Tuning a nanobody against an Arachis Bet v I/Major latex protein

The target, a Bet v I/Major latex protein domain-containing protein from Arachis, or possibly one domain of it: MVLSGKLSVEVTVQTPAAKYFNIFITQFHKLQNICERILEGNMHEGDNWHVPHSVKNWTLIVDGKPIKLKEKIEAIDKENKSITYNLFDGDISKNYKVFKFFFQVFEKSDGGATAKFTIEYEKINENVEAPYGFMEFFDKGAKEVDSYLLKA

The starting binder, a 122-residue nanobody: DVQLVESGGGLVQAGGSLRLSCAASGFTISKYSLYWGRQAPGKGREWVSGIFRKNGTPAYASSVKGRFTISRDNAKNTLYLQMNNLKPEDTALYYCAREDPNRFSPTDFDYWGQGTQVTVSS

Predicted structure:
Amino acid sequence: MVLSGKLSVEVTVQTPAAKYFNIFITQFHKLQNICERILEGNMHEGDNWHVPHSVKNWTLIVDGKPIKLKEKIEAIDKENKSITYNLFDGDISKNYKVFKFFFQVFEKSDGGATAKFTIEYEKINENVEAPYGFMEFFDKGAKEVDSYLLKA
Amino acid sequence: DVQLVESGGGLVQAGGSLRLSCAASGFTISKYSLYWGRQAPGKGREWVSGIFRKNGTPAYASSVKGRFTISRDNAKNTLYLQMNNLKPEDTALYYCAREDPNRFSPTDFDYWGQGTQVTVSS
Repeated sequence: MVLSGKLSVEVTVQTPAAKYFNIFITQFHKLQNICERILEGNMHEGDNWHVPHSVKNWTLIVDGKPIKLKEKIEAIDKENKSITYNLFDGDISKNYKVFKFFFQVFEKSDGGATAKFTIEYEKINENVEAPYGFMEFFDKGAKEVDSYLLKA
Repeated sequence: DVQLVESGGGLVQAGGSLRLSCAASGFTISKYSLYWGRQAPGKGREWVSGIFRKNGTPAYASSVKGRFTISRDNAKNTLYLQMNNLKPEDTALYYCAREDPNRFSPTDFDYWGQGTQVTVSS
């Protein structure tokens, strides 16, 4: 019985890697104003969006319907342009014991970047489907962020 | 107390339009996230559209985006669903629902209406 798994999607963006990464560590709260599928974001615990252990509430559209979850930063690696998030509570805990979201941005030789979104998960039971809906969510959101940054 | 009463359903030809209303009483609609759902015969309930309390931002299921428009009239305490370019697969009982403010899940409703039937013929 295999309850643990991993899904990834890579998105090619035109924004340079440093600039793309920077919005996630300095303006994460603004994603609700940029991404169509991010409907609300607010602080649950703490007062800083960009530090470990502050807890955020999010309302998202995944698989064509609204879900709610809590998110906190587990680690930030500015040198490698990566962030690890824990997603929990709400609609996450209905299906998963573990749900970690790993984000990393890689430079490309043409001046753009590759944004990689990975979920590592553990299902509560074998009847739960893998979180494929989040792959589309990340793909669409990443392109919206890129478009926003290119207009700046 | 809290009630949600839907109206405006009926029989319509494919390609036609209908406007559904959801009259709310016992609470102020602008202070809650509100949803339209639907249920076709022999199928589970499907989320259709919502309007979220924080920003008043509308959201839509992919199957209706571009064809349906959710709105609210705070003075009349009424939620609306304008449905254009209707298709036979839109045939369902349409109901409005209020997000339970004490649950951390938008699929947990504390109140919903009895629904209004929409039937789209080809």

The site covers several target strands and neighboring loop and helix residues. From the binder's CDR3 loop, Phe104 lies against the target's Asn57, Lys68, Leu69, Lys70, Asp89 and Gly90, while nearby polar side chains engage target Lys68, Asp91 and Lys94. CDR2 meets the area around target Leu39 and Glu40. In the binder's framework, Trp47 rests on the target's Ile61 and Gly64 through Pro66, and binder Lys65 pairs with target Glu36.

Numbering runs sequentially along each chain and follows no antibody scheme. All structures and outcomes here are computed predictions, not measurements. Each trial mutates the incumbent, the best binder so far, and is compared with it.

1. Problem: What does Phe104Gly + Ser105Phe do to binding? Solution: It weakens predicted binding. The pair removes a broad aromatic contact from CDR3, along with the hydroxyl that hydrogen-bonds to target Asp91 and Lys94. The variant cannot be placed reliably on the target, and either mutation could be responsible.

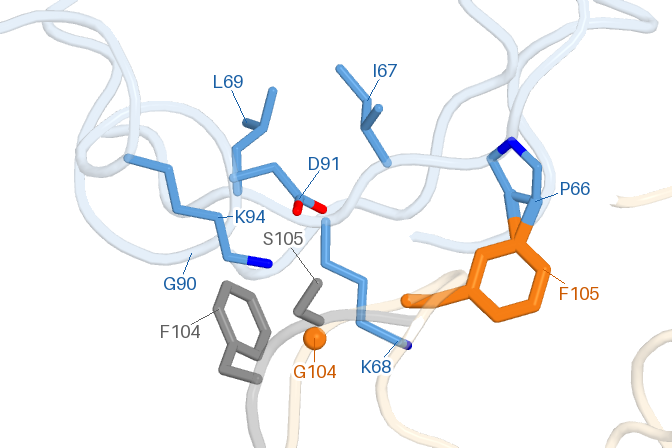
Phe104Gly + Ser105Phe near target Lys68, Asp91 and Lys94, with old side chains gray, new ones orange and target residues blue. The close-ups each come from a single predicted structure, whose polar contacts are dashed; the description keeps to bonds found in a majority of the models.

2. Problem: How would binding shift if the binder took on Arg103Ser? Solution: It would likely weaken. Arg103 in CDR3 has no consistent partner on the target, yet with serine there the binding position becomes uncertain. The contacts do not explain this result.

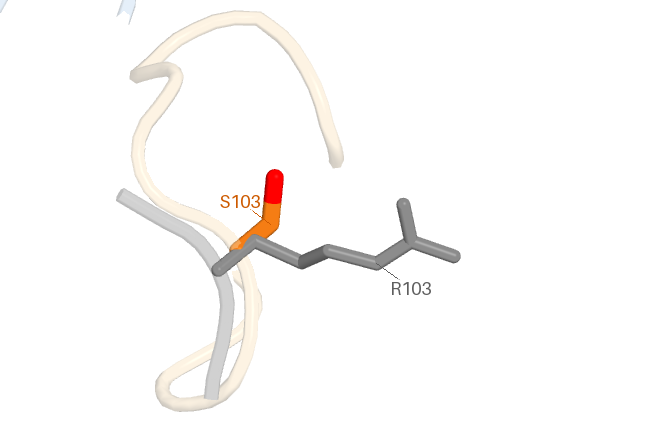
Arg103Ser, with no target residue near enough to draw.

3. Problem: Does the Phe104Gly + Thr107Gly variant bind less well than the incumbent? Solution: Yes, less well in the prediction. CDR3 gives up both the ring lying against the target's strands and a hydrogen bond to target Lys94, and no dependable arrangement emerges. Two glycines may also loosen the loop, but their effects cannot be separated here.

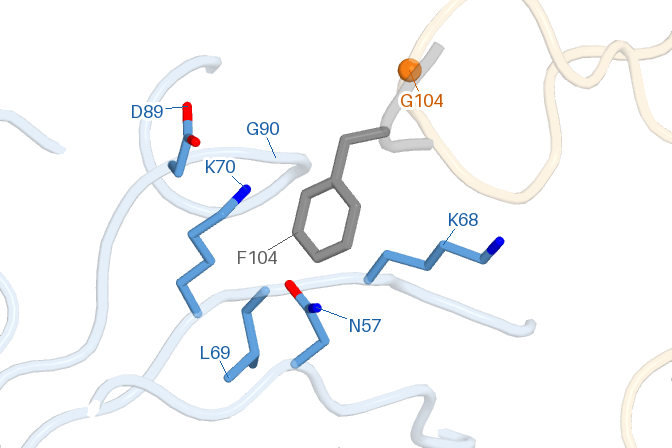
The Phe104Gly half of the pair, beside target Asn57, Lys68 and Lys70.

4. Problem: What does Ser105Tyr do to binding? Solution: It is predicted to weaken binding. The small CDR3 serine hydrogen-bonds to target Asp91 and Lys94, whereas the tyrosine's contacts are unresolved. Tyrosine holds its hydroxyl much farther from the backbone, and the loop as it stands may not accommodate the ring.

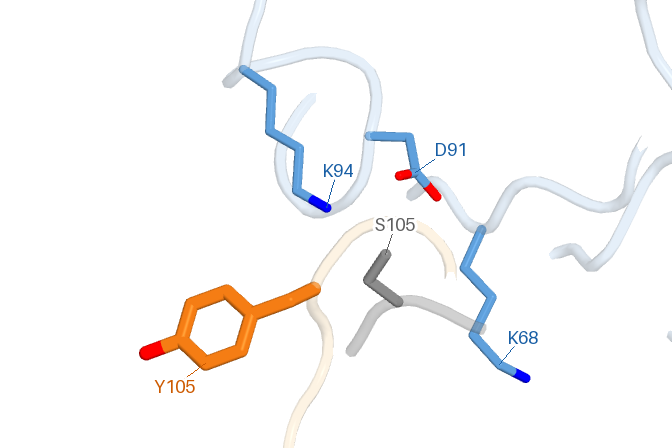
Ser105Tyr, overlaid on the incumbent's pose, near target Lys68, Asp91 and Lys94.

5. Problem: How would binding respond to Phe52Arg? Solution: It would be expected to weaken. In CDR2, Phe52 covers a largely nonpolar patch formed by target Leu39, Thr59 and Pro66. A flexible, charged arginine plausibly suits that patch poorly, though the modelled complex is too uncertain to show where it goes.

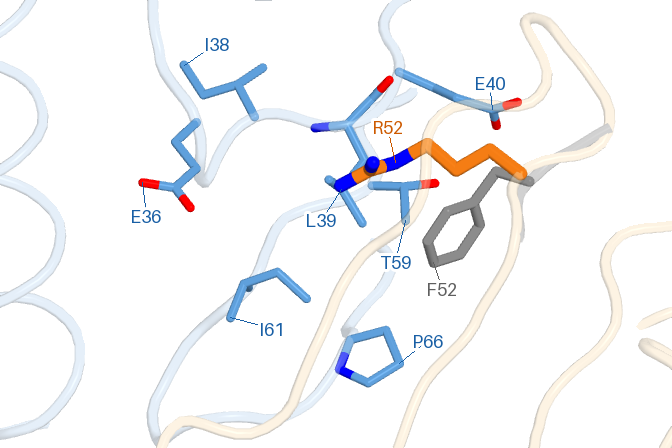
Phe52Arg, overlaid on the incumbent's pose, facing target Leu39, Thr59 and Pro66.

6. Problem: Does the Ser105Trp variant bind less well than the incumbent? Solution: Yes, its computed binding is weaker. Tryptophan lacks the hydroxyl that serine offers to target Asp91 and Lys94, and no replacement contacts can be trusted. As with tyrosine, bulk may be hard to fit into this version of CDR3.

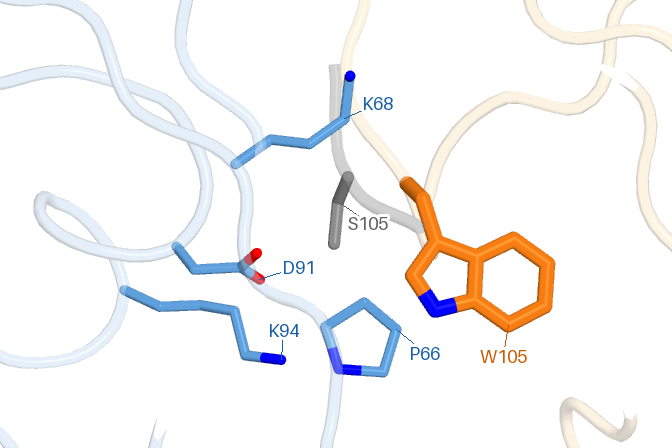
Ser105Trp beside target Pro66, Lys68, Asp91 and Lys94.

7. Problem: What does Asp108Thr do to binding? Solution: It lowers predicted affinity. Asp108 in CDR3 forms a salt bridge, a pairing of opposite charges, with target Lys94. Neutral threonine cannot do this, which may explain the setback, although the variant's placement is unclear.

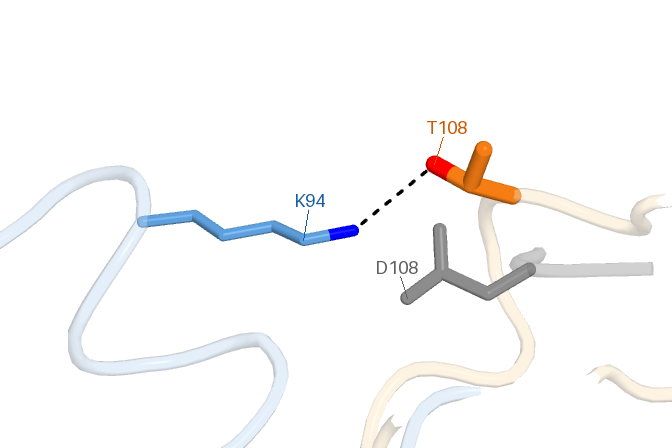
Asp108Thr next to target Lys94.

8. Problem: How would binding shift with Phe104Glu + Pro106Phe? Solution: It would likely weaken. One CDR3 mutation trades a ring for a negative charge near target Asp89, and the other adds bulk where proline fits against target Pro66, Ile67 and Lys68. Repulsion and crowding are both plausible, but neither mutation is isolated and the structure is uncertain.

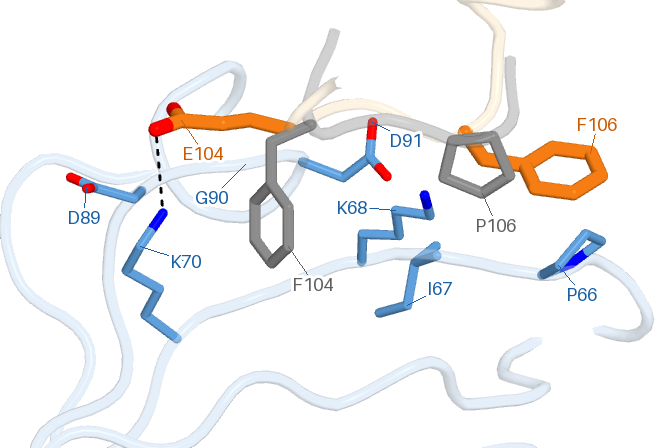
Phe104Glu + Pro106Phe among target Pro66, Ile67, Lys68 and Asp89.

9. Problem: Does the Phe104Ser variant bind less well than the incumbent? Solution: Yes, it is predicted to bind less well. This time binder Phe104 changes alone, and that is enough to leave the docking in doubt. Serine is probably too small to span the surface from target Asn57 across Lys68 and Lys70 to Gly90. The starting design remains the incumbent.

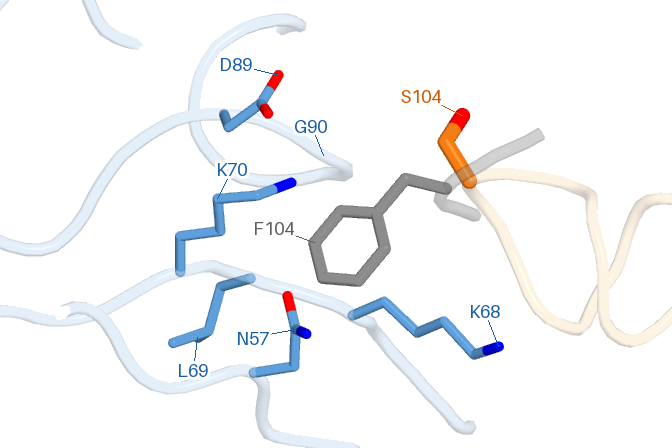
Phe104Ser opposite target Asn57, Lys68, Leu69, Lys70, Asp89 and Gly90.

10. Problem: What does Pro106Ala do to binding? Solution: It greatly strengthens predicted binding. The CDR3 alanine still touches target Pro66 and Ile67 and gains a backbone hydrogen bond to target Asp91. It leaves target Lys68, against which binder Glu99 now settles. Proline has no backbone NH to donate, so supplying one near an aspartate is a likely source of the gain. Pro106Ala is carried forward.

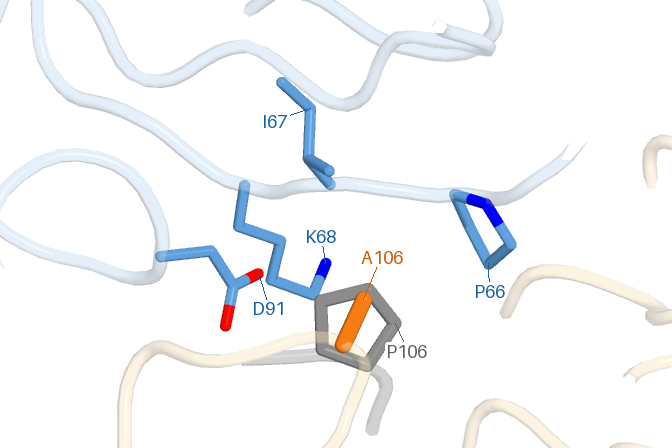
Pro106Ala beside target Pro66, Ile67, Lys68 and Asp91.

11. Problem: How would binding shift if the binder took on Thr107Leu? Solution: It would be expected to strengthen. In the incumbent, this CDR3 threonine hydrogen-bonds to target Asp91 and Lys94. Leucine instead leans on target Pro66, and binder Trp47 gains a hydrogen bond to the backbone of target Gly64. Covering nonpolar surface may be worth more here than polar bonds for which water competes. Thr107Leu joins the incumbent.

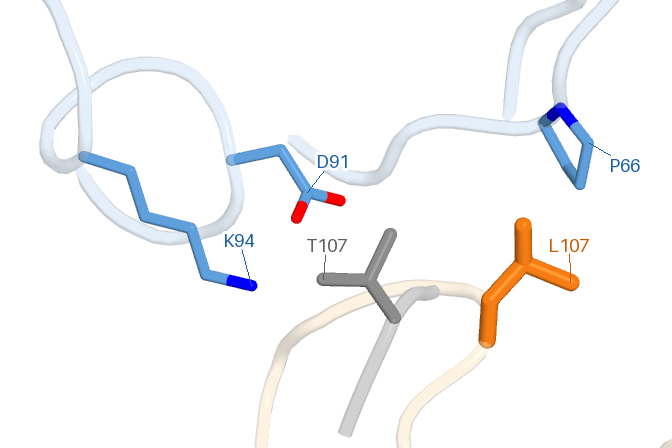
Thr107Leu near target Pro66, Asp91 and Lys94.

12. Problem: Does the Arg53Lys variant bind less well than the incumbent? Solution: No, about as well in the prediction. Both positive side chains only graze target Glu40 from CDR2, so the swap probably matters little. Binder Lys54 gains a hydrogen bond to the backbone of target Gly41 without notable benefit, and the incumbent stays.

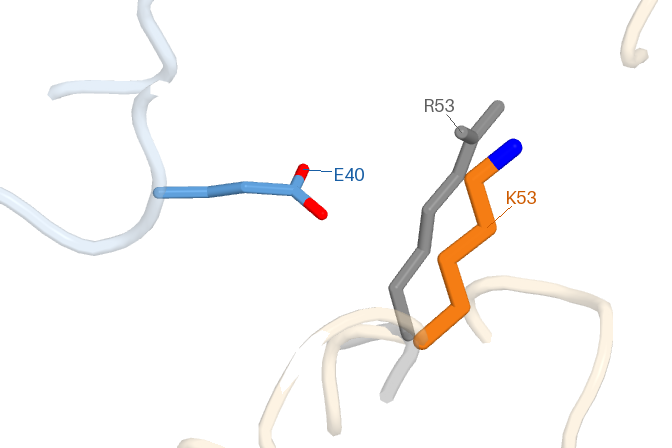
Arg53Lys next to target Glu40.

13. Problem: What does Glu99Thr do to binding? Solution: It sharply weakens predicted binding. Glu99 in CDR3 lies along target Lys68 and forms a salt bridge with it, while the shorter, neutral threonine hardly reaches it. The bond from binder Trp47 to target Gly64 also disappears. Both reach and negative charge seem to matter here.

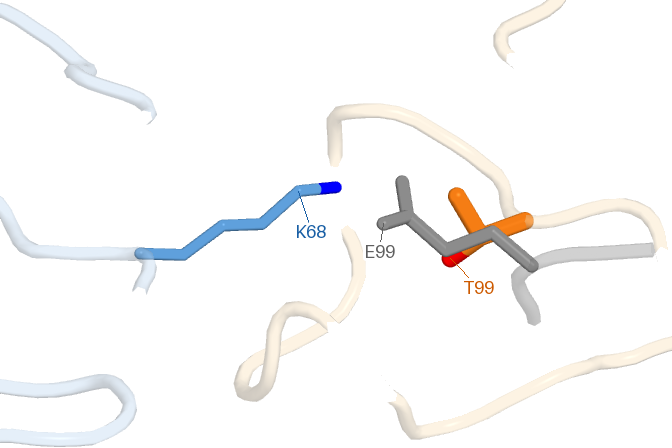
Glu99Thr facing target Lys68.

14. Problem: How would binding respond to Glu99Tyr + Ser105Tyr? Solution: It would likely weaken a great deal. Binder Tyr99 touches and hydrogen-bonds to target Lys68 but cannot form the salt bridge. Binder Tyr105 exchanges serine's hydrogen bonds for close contact with target Gly90, Asp91 and Lys94. Elsewhere, gains include a salt bridge from binder Arg53 to target Glu40, but binder Trp47, Phe52 and Phe104 lose their respective links to target Gly64 (the hydrogen bond), Thr59 and Asn57. Trial 13 makes the missing glutamate the likelier cause.

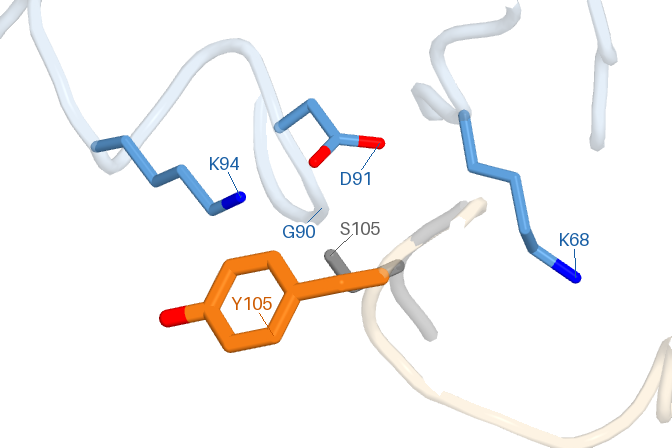
The Ser105Tyr half of the pair, near target Lys68, Gly90, Asp91 and Lys94.

15. Problem: Does the Arg53Lys + Ser105Tyr variant bind less well than the incumbent? Solution: No, it is predicted to bind better. Binder Tyr105 spreads over target Gly90, Asp91 and Lys94, at the cost of serine's hydrogen bonds and binder Asp108's salt bridge. Binder Lys53 still skims target Glu40, and its neighbor Lys54 again bonds to target Gly41. Since Arg53Lys alone is neutral, tyrosine probably drives the gain. The same tyrosine hurts in trial 4, so the mutations at binder positions 106 and 107 may help it fit, though a joint effect with Lys53 remains possible. Both mutations are kept.

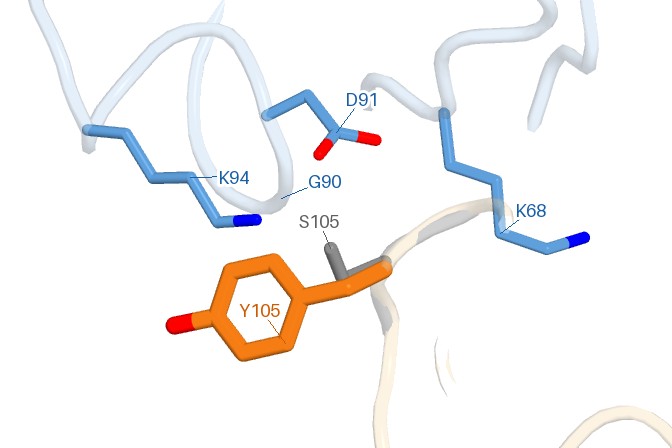
Ser105Tyr from this pair, beside target Lys68, Gly90, Asp91 and Lys94.

16. Problem: What does Phe104Ile do to binding? Solution: It weakens modelled binding. Of the wide target patch under this CDR3 phenylalanine, isoleucine reaches only Gly90. Being hydrophobic is apparently not enough, as the shorter, branched side chain cannot cover what a flat ring does. The incumbent stands.

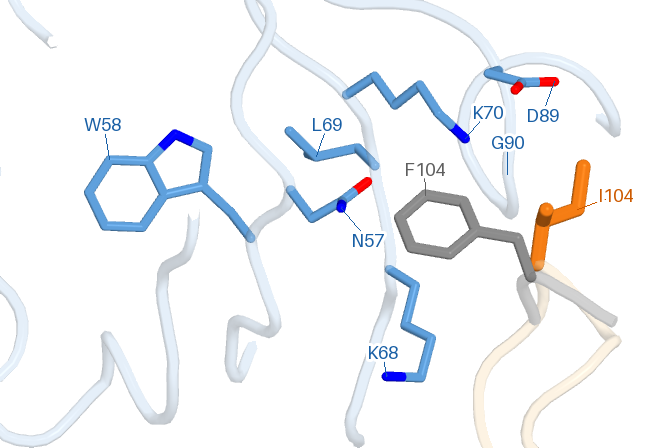
Phe104Ile opposite target Asn57, Lys68, Lys70, Asp89 and Gly90.

The best design comes from trial 15, carries Arg53Lys + Ser105Tyr + Pro106Ala + Thr107Leu, and has a confidently modelled interface. It is predicted to bind far better than the start.

Its sequence: DVQLVESGGGLVQAGGSLRLSCAASGFTISKYSLYWGRQAPGKGREWVSGIFKKNGTPAYASSVKGRFTISRDNAKNTLYLQMNNLKPEDTALYYCAREDPNRFYALDFDYWGQGTQVTVSS

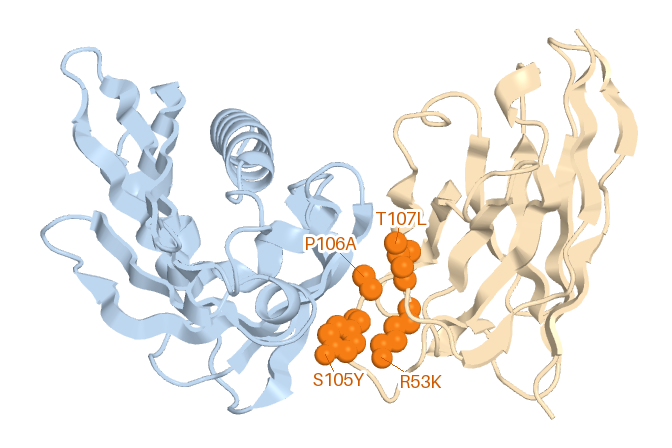
The whole final complex, with the target pale blue, the binder pale orange and the mutated side chains as orange spheres.

Against this target, the predictions favor keeping three binder anchors: the Phe104 ring across the patch around target Lys68 and Gly90, the acidic Glu99 paired with target Lys68, and the nonpolar Phe52 over target Leu39 and Thr59. Binder Trp47, Lys54 and Lys65 add contacts whose importance is untested.

They also favor a small residue with a free backbone NH at binder position 106, facing target Asp91, and a nonpolar leucine at binder position 107, against target Pro66. With those in place, tyrosine suits binder position 105, although large rings there fare poorly in the starting loop. Binder position 53 accepts arginine or lysine.

The binder changes they disfavor are removing the ring at 104, neutralizing 99 and putting arginine at 52. Arg103Ser and Asp108Thr also cost predicted binding in the starting design, so those positions deserve caution even though neither holds a steady target contact in the final model.